The target is a ChrR-like cupin domain-containing protein.

Target sequence: MITHMPRDLEWHPYTIPGSAPQVELARLRANRETGSFLALVRFPAGWARPGSGHYRCGEEFTVLEGELQVSGVTYRAGDAAWIPAGRERHDSRSDAGAMALAWFSGPAEWVPAPG

Starting nanobody, numbered sequentially along the chain: DVQLVESGGGLVQPGGSLRLSCAASGFTFSNFGMGWFRQAPGKEREFIGAISPSGGTTYYAVSEKGRFTISRDNSKNTLYLQMNSLRPEDTAVYYCAAGLFPESNLPNPFWIDYWGQGTLVTVSS

Backbone model:
């Protein structure tokens, strides 16, 4: 059994592909057979992944604190999104910072859109 | 049981080339980012580079850009390191590593799930 108490989690710097600066990530659970994982992500103010691309797997996220913008849509605390594998998104950012719960259905391999 | 087994190490002259292999078993290889590290005598383990689960993206430490090439063959569950223009300072034990998260995170050992046992490369006259 894994306990999800933020004060007890092990947070580490983590690079979301194509983005800057690094976020902090606490891995809550992972399935190494499928590559899926559940994590808490803490976005610093000014975080961005400019441009377009997609993940090779699906992603579900729920914003817990702050704001996250993806493809022109702003998600605030309590808001959630599911983005299917291969679905293009663009211009992800968090101007003021955010914390989100994210689930990836497989390896979080980012494929930037061709030029 | 998970295993990462490096091979292809040995003695090579300066300026020479060597290709290392890392055979993986006991896990779904294509779900993992893979990386290479090395450790020279008396030094800390050093990140060389990494490759995405599909093989579509490579990421190299700045110091190693241009001489080393990382590749993988998911049908053979094998990771490769091609080393060219070898110098005496490349003498080290070379390790492969696997991490479930994106390959850009493999420089941080916390994100590495599995380590190989290492293969020795000696570059000397």
């Amino acid at each position: 059994m894994i306990t999800h108490m933020p004060r007890d989690l092990e947070w580490h710097p983590y690079t979301i592909p194509g983005s800057a600066p690094q976020v902090e990530l606490a891995r809550l659970r992972a399935n190494r057979e499928t590559g899926s994982f559940l994590a808490l992500v803490r976005f610093p103010a000014g975080w961005a992944r400019p441009g377009s691309g997609h993940y090779r797997c699906g992603e579900e996220f729920t914003v817990l604190e702050g704001e996250l913008q993806v493809s022109g849509v702003t998600y605030r605390a309590g808001d959630a999104a599911w983005i299917p594998a291969g679905r293009e998104r663009h211009d992800s950012r968090s101007d003021a910072g955010a914390m989100a719960l994210a689930w990836f259905s497989g390896p979080a391999e980012w494929v930037p859109a061709p030029g | 049981d998970v295993q990462l087994v490096e091979s292809g190490g040995g003695l090579v002259q300066p300026g020479g080339s060597l290709r290392l292999s890392c055979a993986a078993s006991g896990f779904t290889f294509s779900n993992f980012g893979m990386g290479w590290f090395r450790q020279a005598p008396g030094k800390e383990r050093e990140f060389i580079g990494a490759i995405s689960p599909s093989g579509g993206t490579t990421y190299y430490a700045v110091s190693e850009k241009g001489r080393f090439t990382i590749s993988r063959d998911n049908s053979k569950n094998t990771l490769y390191l091609q080393m060219n223009s070898l110098r005496p300072e490349d003498t080290a034990v070379y390790y492969c590593a696997a991490g479930l998260f994106p390959e850009s995170n493999l420089p941080n050992p916390f994100w590495i799930d599995y380590w190989g046992q290492g293969t020795l490369v000696t570059v000397s006259s």

All structures and effects on binding described here are computational predictions, and none has been measured experimentally.

The first mutant changed Asp113 to Asn in the binder's CDR3 and ranked far lower than the starting design. Asp113 had formed salt bridges with target Arg27 and Arg32, whereas the mutant could not be placed reliably. Losing a negative charge beside two arginines was the likely cause.

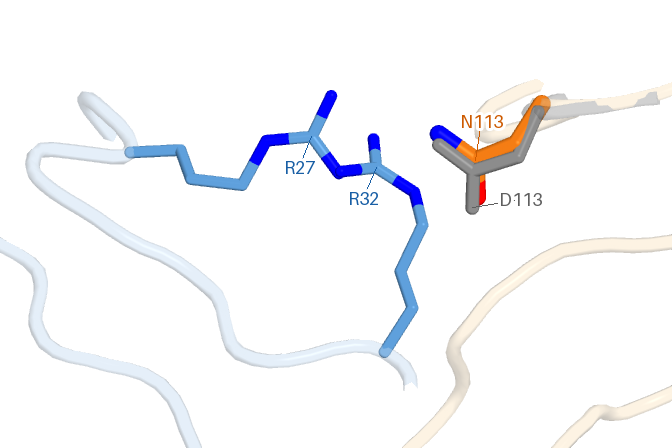
Asp113 to Asn overlaid on the earlier pose, with the old side chain gray, the new one orange, and target Arg27 and Arg32 blue. Each close-up shows one of several predicted models, with close polar atoms joined by dashes; the discussion ignores those that don't recur across predictions.

Combining Asn31 to Asp in CDR1, Pro53 to Arg in CDR2 and Phe101 to Thr in CDR3 had a large negative predicted effect. Asn31 had hydrogen-bonded to the backbone of target Glu33, Pro53 had rested on target Glu109, and Phe101 had lain against target Tyr14, Arg27 and Phe37. No dependable pose emerged, and the three effects could not be separated.

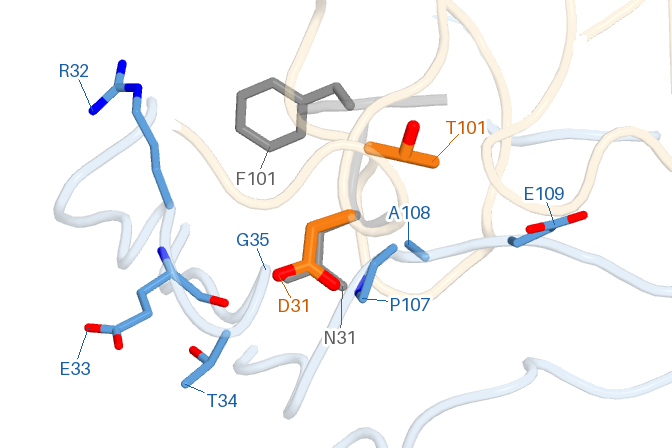
Asn31 to Asp and Phe101 to Thr on the earlier pose, with target Arg32 to Gly35 and Pro107 to Glu109.

Phe101 to Lys alone weakened the modelled interaction. Lysine still reached target Tyr14, but lost target Phe37 and brought a positive charge near target Arg27. Repulsion and the loss of aromatic packing probably both contributed.

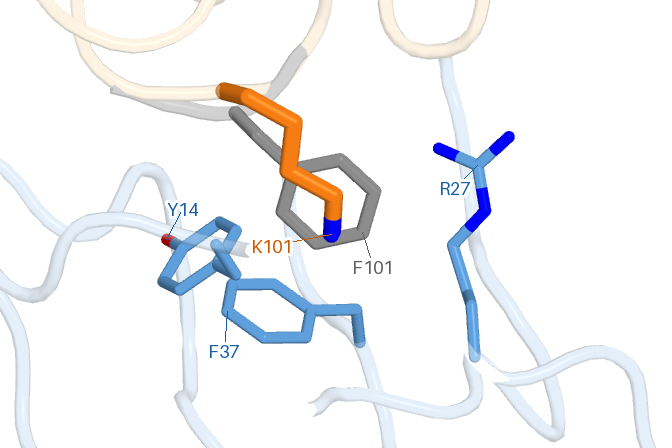
Phe101 to Lys beside target Tyr14, Arg27 and Phe37.

A mutant pairing Asn31 to Asp with Phe101 to Ile ranked far lower. Its binding mode was uncertain. Aspartate may have been repelled by target Glu33, or branched isoleucine may have fitted poorly where a flat ring had been.

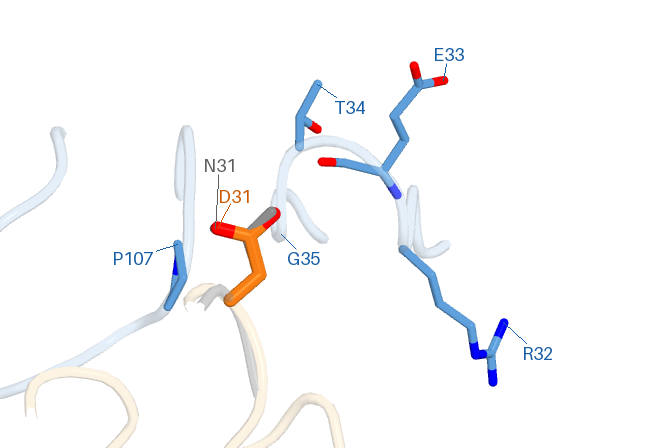
Asn31 to Asp on the earlier pose, with target Arg32 to Gly35 and Pro107.

With Thr28 to Pro in CDR1, plus Pro107 to Arg and Asn108 to Asp in CDR3, the modelled interaction became stronger. Thr28 had only grazed target Glu33, while proline lay against both it and target Arg32. Binder position 108 exchanged a marginal contact with target Pro13 for a hydrogen bond to target His12, and binder position 107 made no consistent contact before or after.

Elsewhere, binder Asn31 and Tyr114 gained hydrogen bonds to target Arg32, while binder Asp113 lost its salt bridge to that residue. No single substitution could be credited, and all three were carried forward in the best design so far.

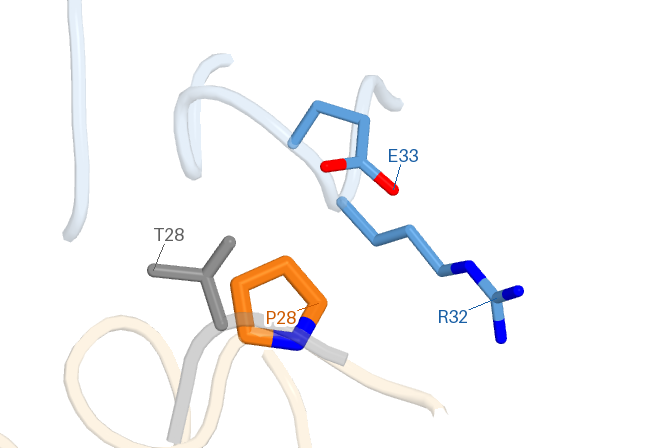
Thr28 to Pro beside target Arg32 and Glu33.

Asn31 to Lys, together with Asn105 to Tyr in CDR3, made the modelled interaction much weaker. Both asparagines had hydrogen-bonded to the target backbone, the first at Arg32 and Glu33, the second at Thr15. The mutant had no trustworthy pose, perhaps because larger side chains could not fit so near that backbone.

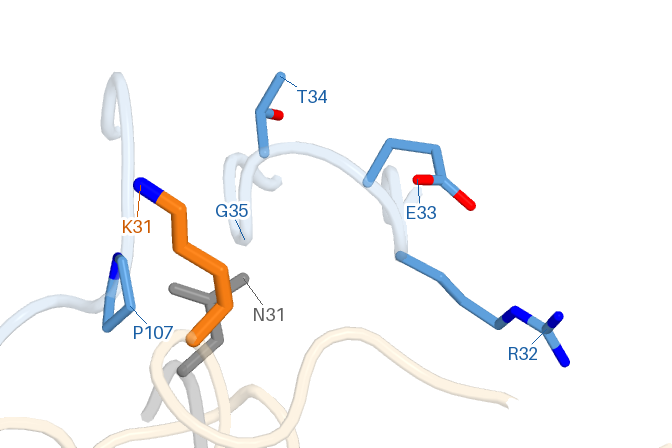
Asn31 to Lys with target Arg32 to Gly35 and Pro107.

The predicted effect of Pro28 to Thr with Asn105 to Leu was strongly negative. Threonine again only brushed target Glu33. Leucine kept contact with target Tyr14, but its side chain cannot hydrogen-bond, and the bond to target Thr15 disappeared. Binder Pro102 also lost contact with target Pro17 and Ala108, suggesting a wider disturbance of CDR3.

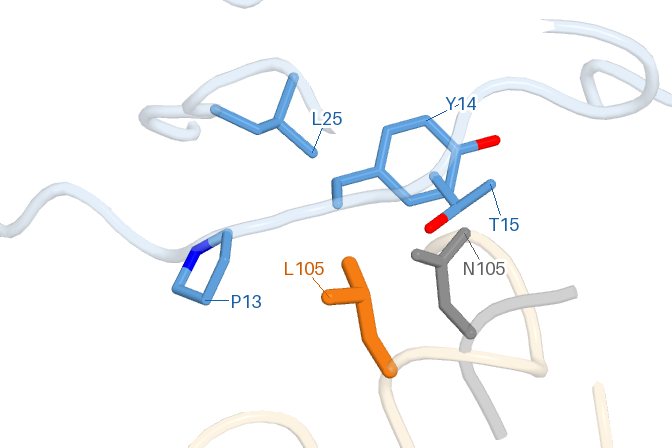
Asn105 to Leu with target Pro13, Tyr14, Thr15 and Leu25.

Gly33 to Ala in CDR1 ranked higher and became the best design so far. Neither residue touched the target consistently, so contacts did not explain the gain. Alanine is less flexible than glycine and may have steadied the loop.

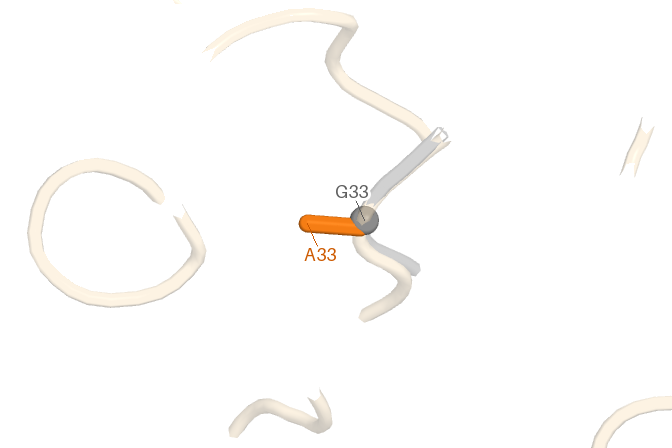
Gly33 to Ala, with no target residue near enough to draw.

Changing Asn105 to Ser gave a weaker modelled interaction. Serine preserved the contact with target Tyr14 and the hydrogen bond to the target Thr15 backbone, but no longer packed against Thr15. The hydrogen bond alone apparently did not replace asparagine's fuller fit.

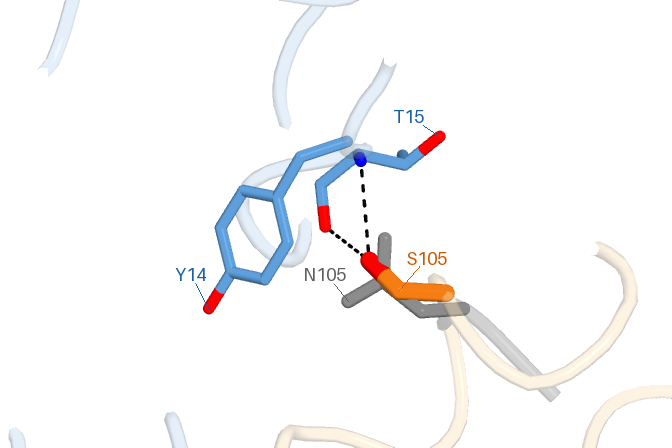
Asn105 to Ser beside target Tyr14 and Thr15.

Three CDR3 substitutions, Phe101 to Tyr, Trp111 to Leu and Tyr114 to Asp, together had a negative predicted effect. Tyr101 lacked phenylalanine's contact with target Phe37. Trp111 had covered target His12, Tyr14 and Leu25 and hydrogen-bonded to the target Pro13 backbone, whereas leucine reached only His12. Asp114 replaced a hydrogen bond to target Arg32 with a salt bridge, which seemingly could not offset these losses.

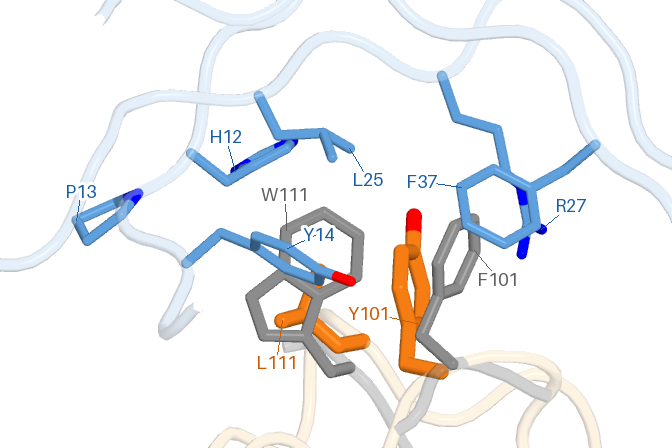
Phe101 to Tyr and Trp111 to Leu with target His12, Tyr14, Leu25 and Phe37.

The mutant carrying Asn31 to Gln, Ser52 to Arg and Asn105 to Ser ranked far lower. Ser52, in CDR2, had hydrogen-bonded to target Glu109. Although arginine might seem a natural partner for glutamate, no reliable complex was obtained. Both asparagines that bonded to the target backbone had also changed, leaving the cause unresolved.

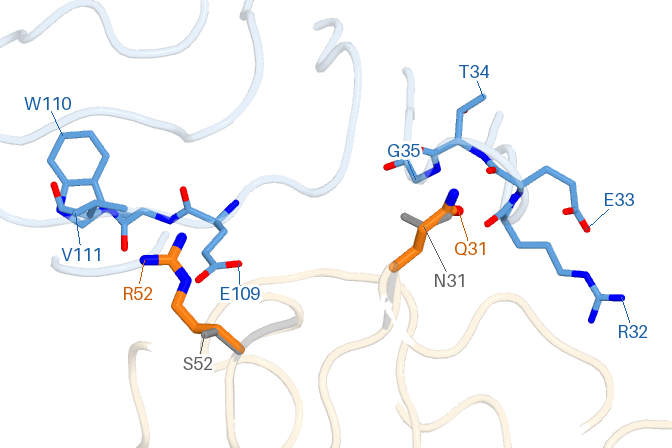
Asn31 to Gln and Ser52 to Arg on the earlier pose, with target Arg32 to Gly35 and Glu109 to Val111.

Phe32 to Tyr, Asn105 to Leu and Asp108 to Gly jointly weakened the modelled interaction a great deal. The original residues had engaged the target at Arg32, at Tyr14 and Thr15, and at His12, respectively. The new arrangement was uncertain, but neither leucine nor glycine offers a side-chain hydrogen bond.

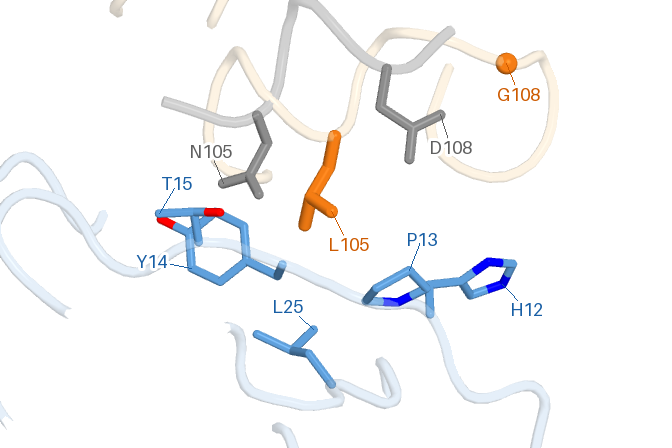
Asn105 to Leu and Asp108 to Gly with target His12 to Thr15 and Leu25.

For Pro28 to Lys, Ser54 to His and Asn105 to Ile, the predicted effect was sharply negative. In CDR2, His54 kept the hydrogen bonds to target Glu109 but lost serine's contact with target Arg56. Lys28 scarcely reached target Glu33, and Ile105 only skimmed target Tyr14 and Leu25. Binder positions 105 and 111 both lost their bonds to the target backbone, suggesting a loosened CDR3.

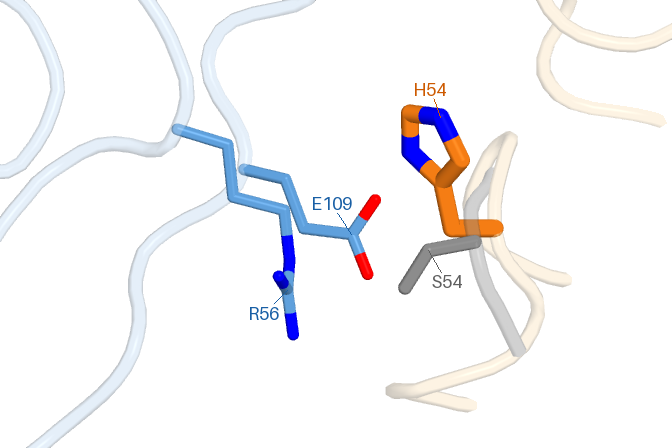
Ser54 to His beside target Arg56 and Glu109.

Asn105 to His on its own ranked far lower. The mutant could not be positioned with confidence. Histidine can hydrogen-bond, so polarity alone seemed insufficient beside target Tyr14 and Thr15. As with serine, size and shape probably mattered.

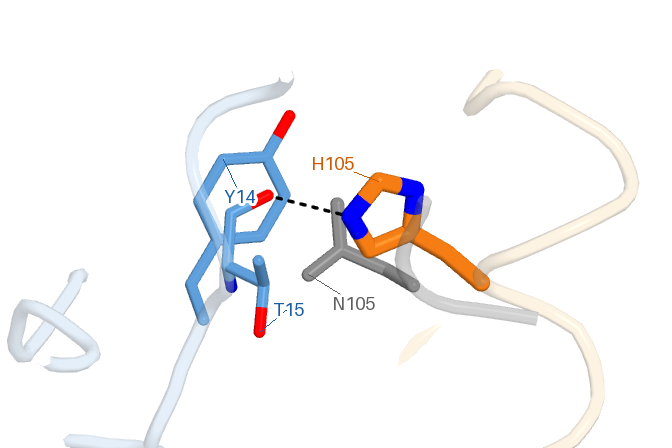
Asn105 to His beside target Tyr14 and Thr15.

The single CDR1 substitution Phe32 to Tyr left the modelled interaction much weaker. Both rings lay against target Arg32, so the contacts offered no explanation. The added hydroxyl may have been hard to accommodate.

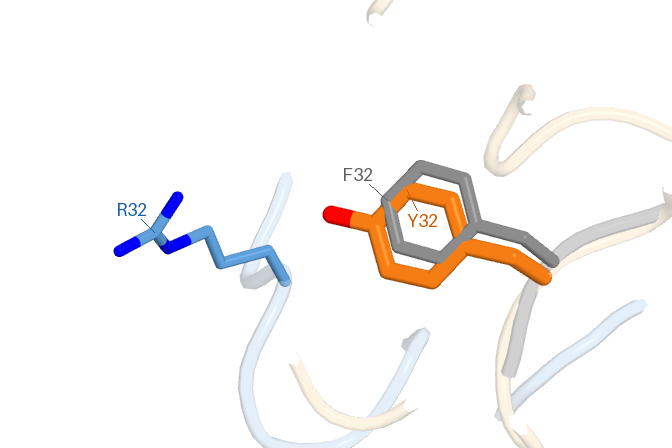
Phe32 to Tyr beside target Arg32.

In CDR3, Ser104 to Pro with Phe110 to Tyr had a positive predicted effect, and both were kept in the best design so far. Proline stayed against target Thr15 but gave up serine's hydrogen bond to its backbone. Tyr110 retained target His12 and lost target Glu10. These losses did not account for the gain; proline may have stiffened the loop favorably, though neither substitution was tried alone.

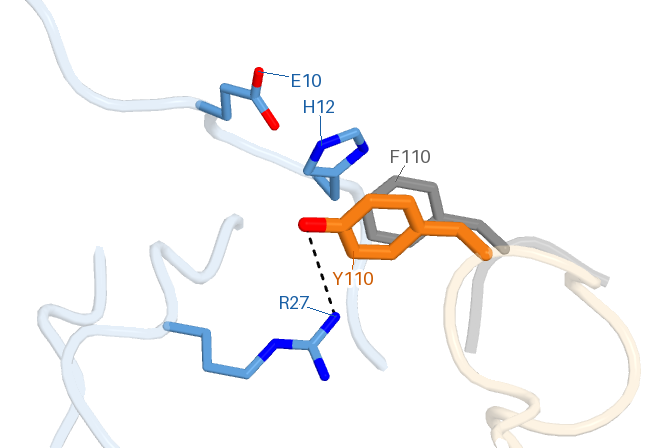
Phe110 to Tyr with target Glu10, His12 and Arg27.

Phe32 to Tyr, Ser52 to Arg and Tyr110 to Ala produced a mutant that ranked far lower. Arg52 traded the hydrogen bond to target Glu109 for one to the target Trp110 backbone, and approached the like charge of target Arg56. Tyr32 and Ala110 still touched target Arg32 and His12, respectively. Repulsion was a plausible contributor, but Tyr32 had already been very costly alone.

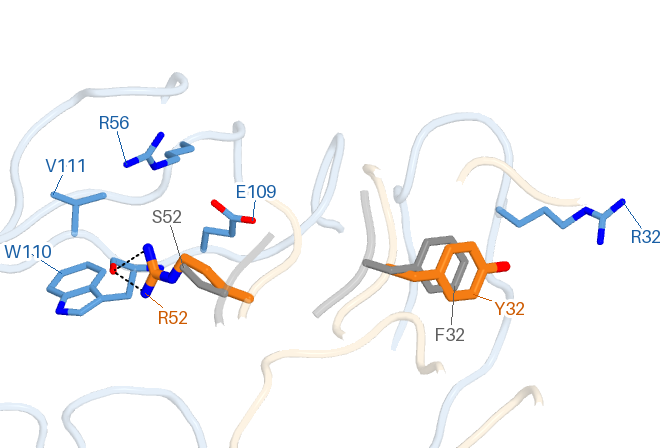
Ser52 to Arg and Phe32 to Tyr with target Arg32, Arg56, Glu109 and Trp110.

The best design overall ranked far higher than the start and had a confidently predicted interface. It carried Thr28 to Pro, Gly33 to Ala, Ser104 to Pro, Pro107 to Arg, Asn108 to Asp and Phe110 to Tyr.

Final sequence: DVQLVESGGGLVQPGGSLRLSCAASGFPFSNFAMGWFRQAPGKEREFIGAISPSGGTTYYAVSEKGRFTISRDNSKNTLYLQMNSLRPEDTAVYYCAAGLFPEPNLRDPYWIDYWGQGTLVTVSS

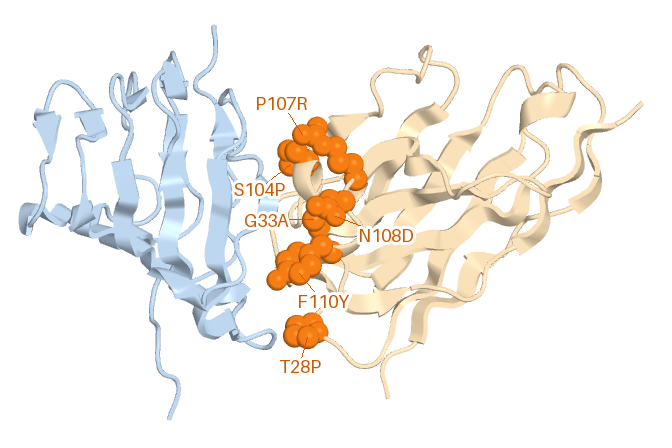
The final complex, with the target pale blue, the binder pale orange and the substituted side chains as orange spheres.

Against this target, the predictions favored large aromatic CDR3 residues, Phe101 and Trp111, on the surface around target Tyr14 and Arg27. They also favored compact amides, binder Asn31 and Asn105, bonded to the target backbone: every mutant that replaced either ranked lower, although only position 105 was changed alone. Binder Phe32 suited target Arg32, and the small, polar Ser52 and Ser54 of CDR2 suited target Glu109. Alanine was preferred at binder position 33, and prolines at 28 and 104 belonged to favorable combinations.

The predictions argued against tyrosine at binder position 32, against positive charge near target arginines (at binder position 101 and possibly 52), and, at least in the starting design, against neutralizing binder Asp113.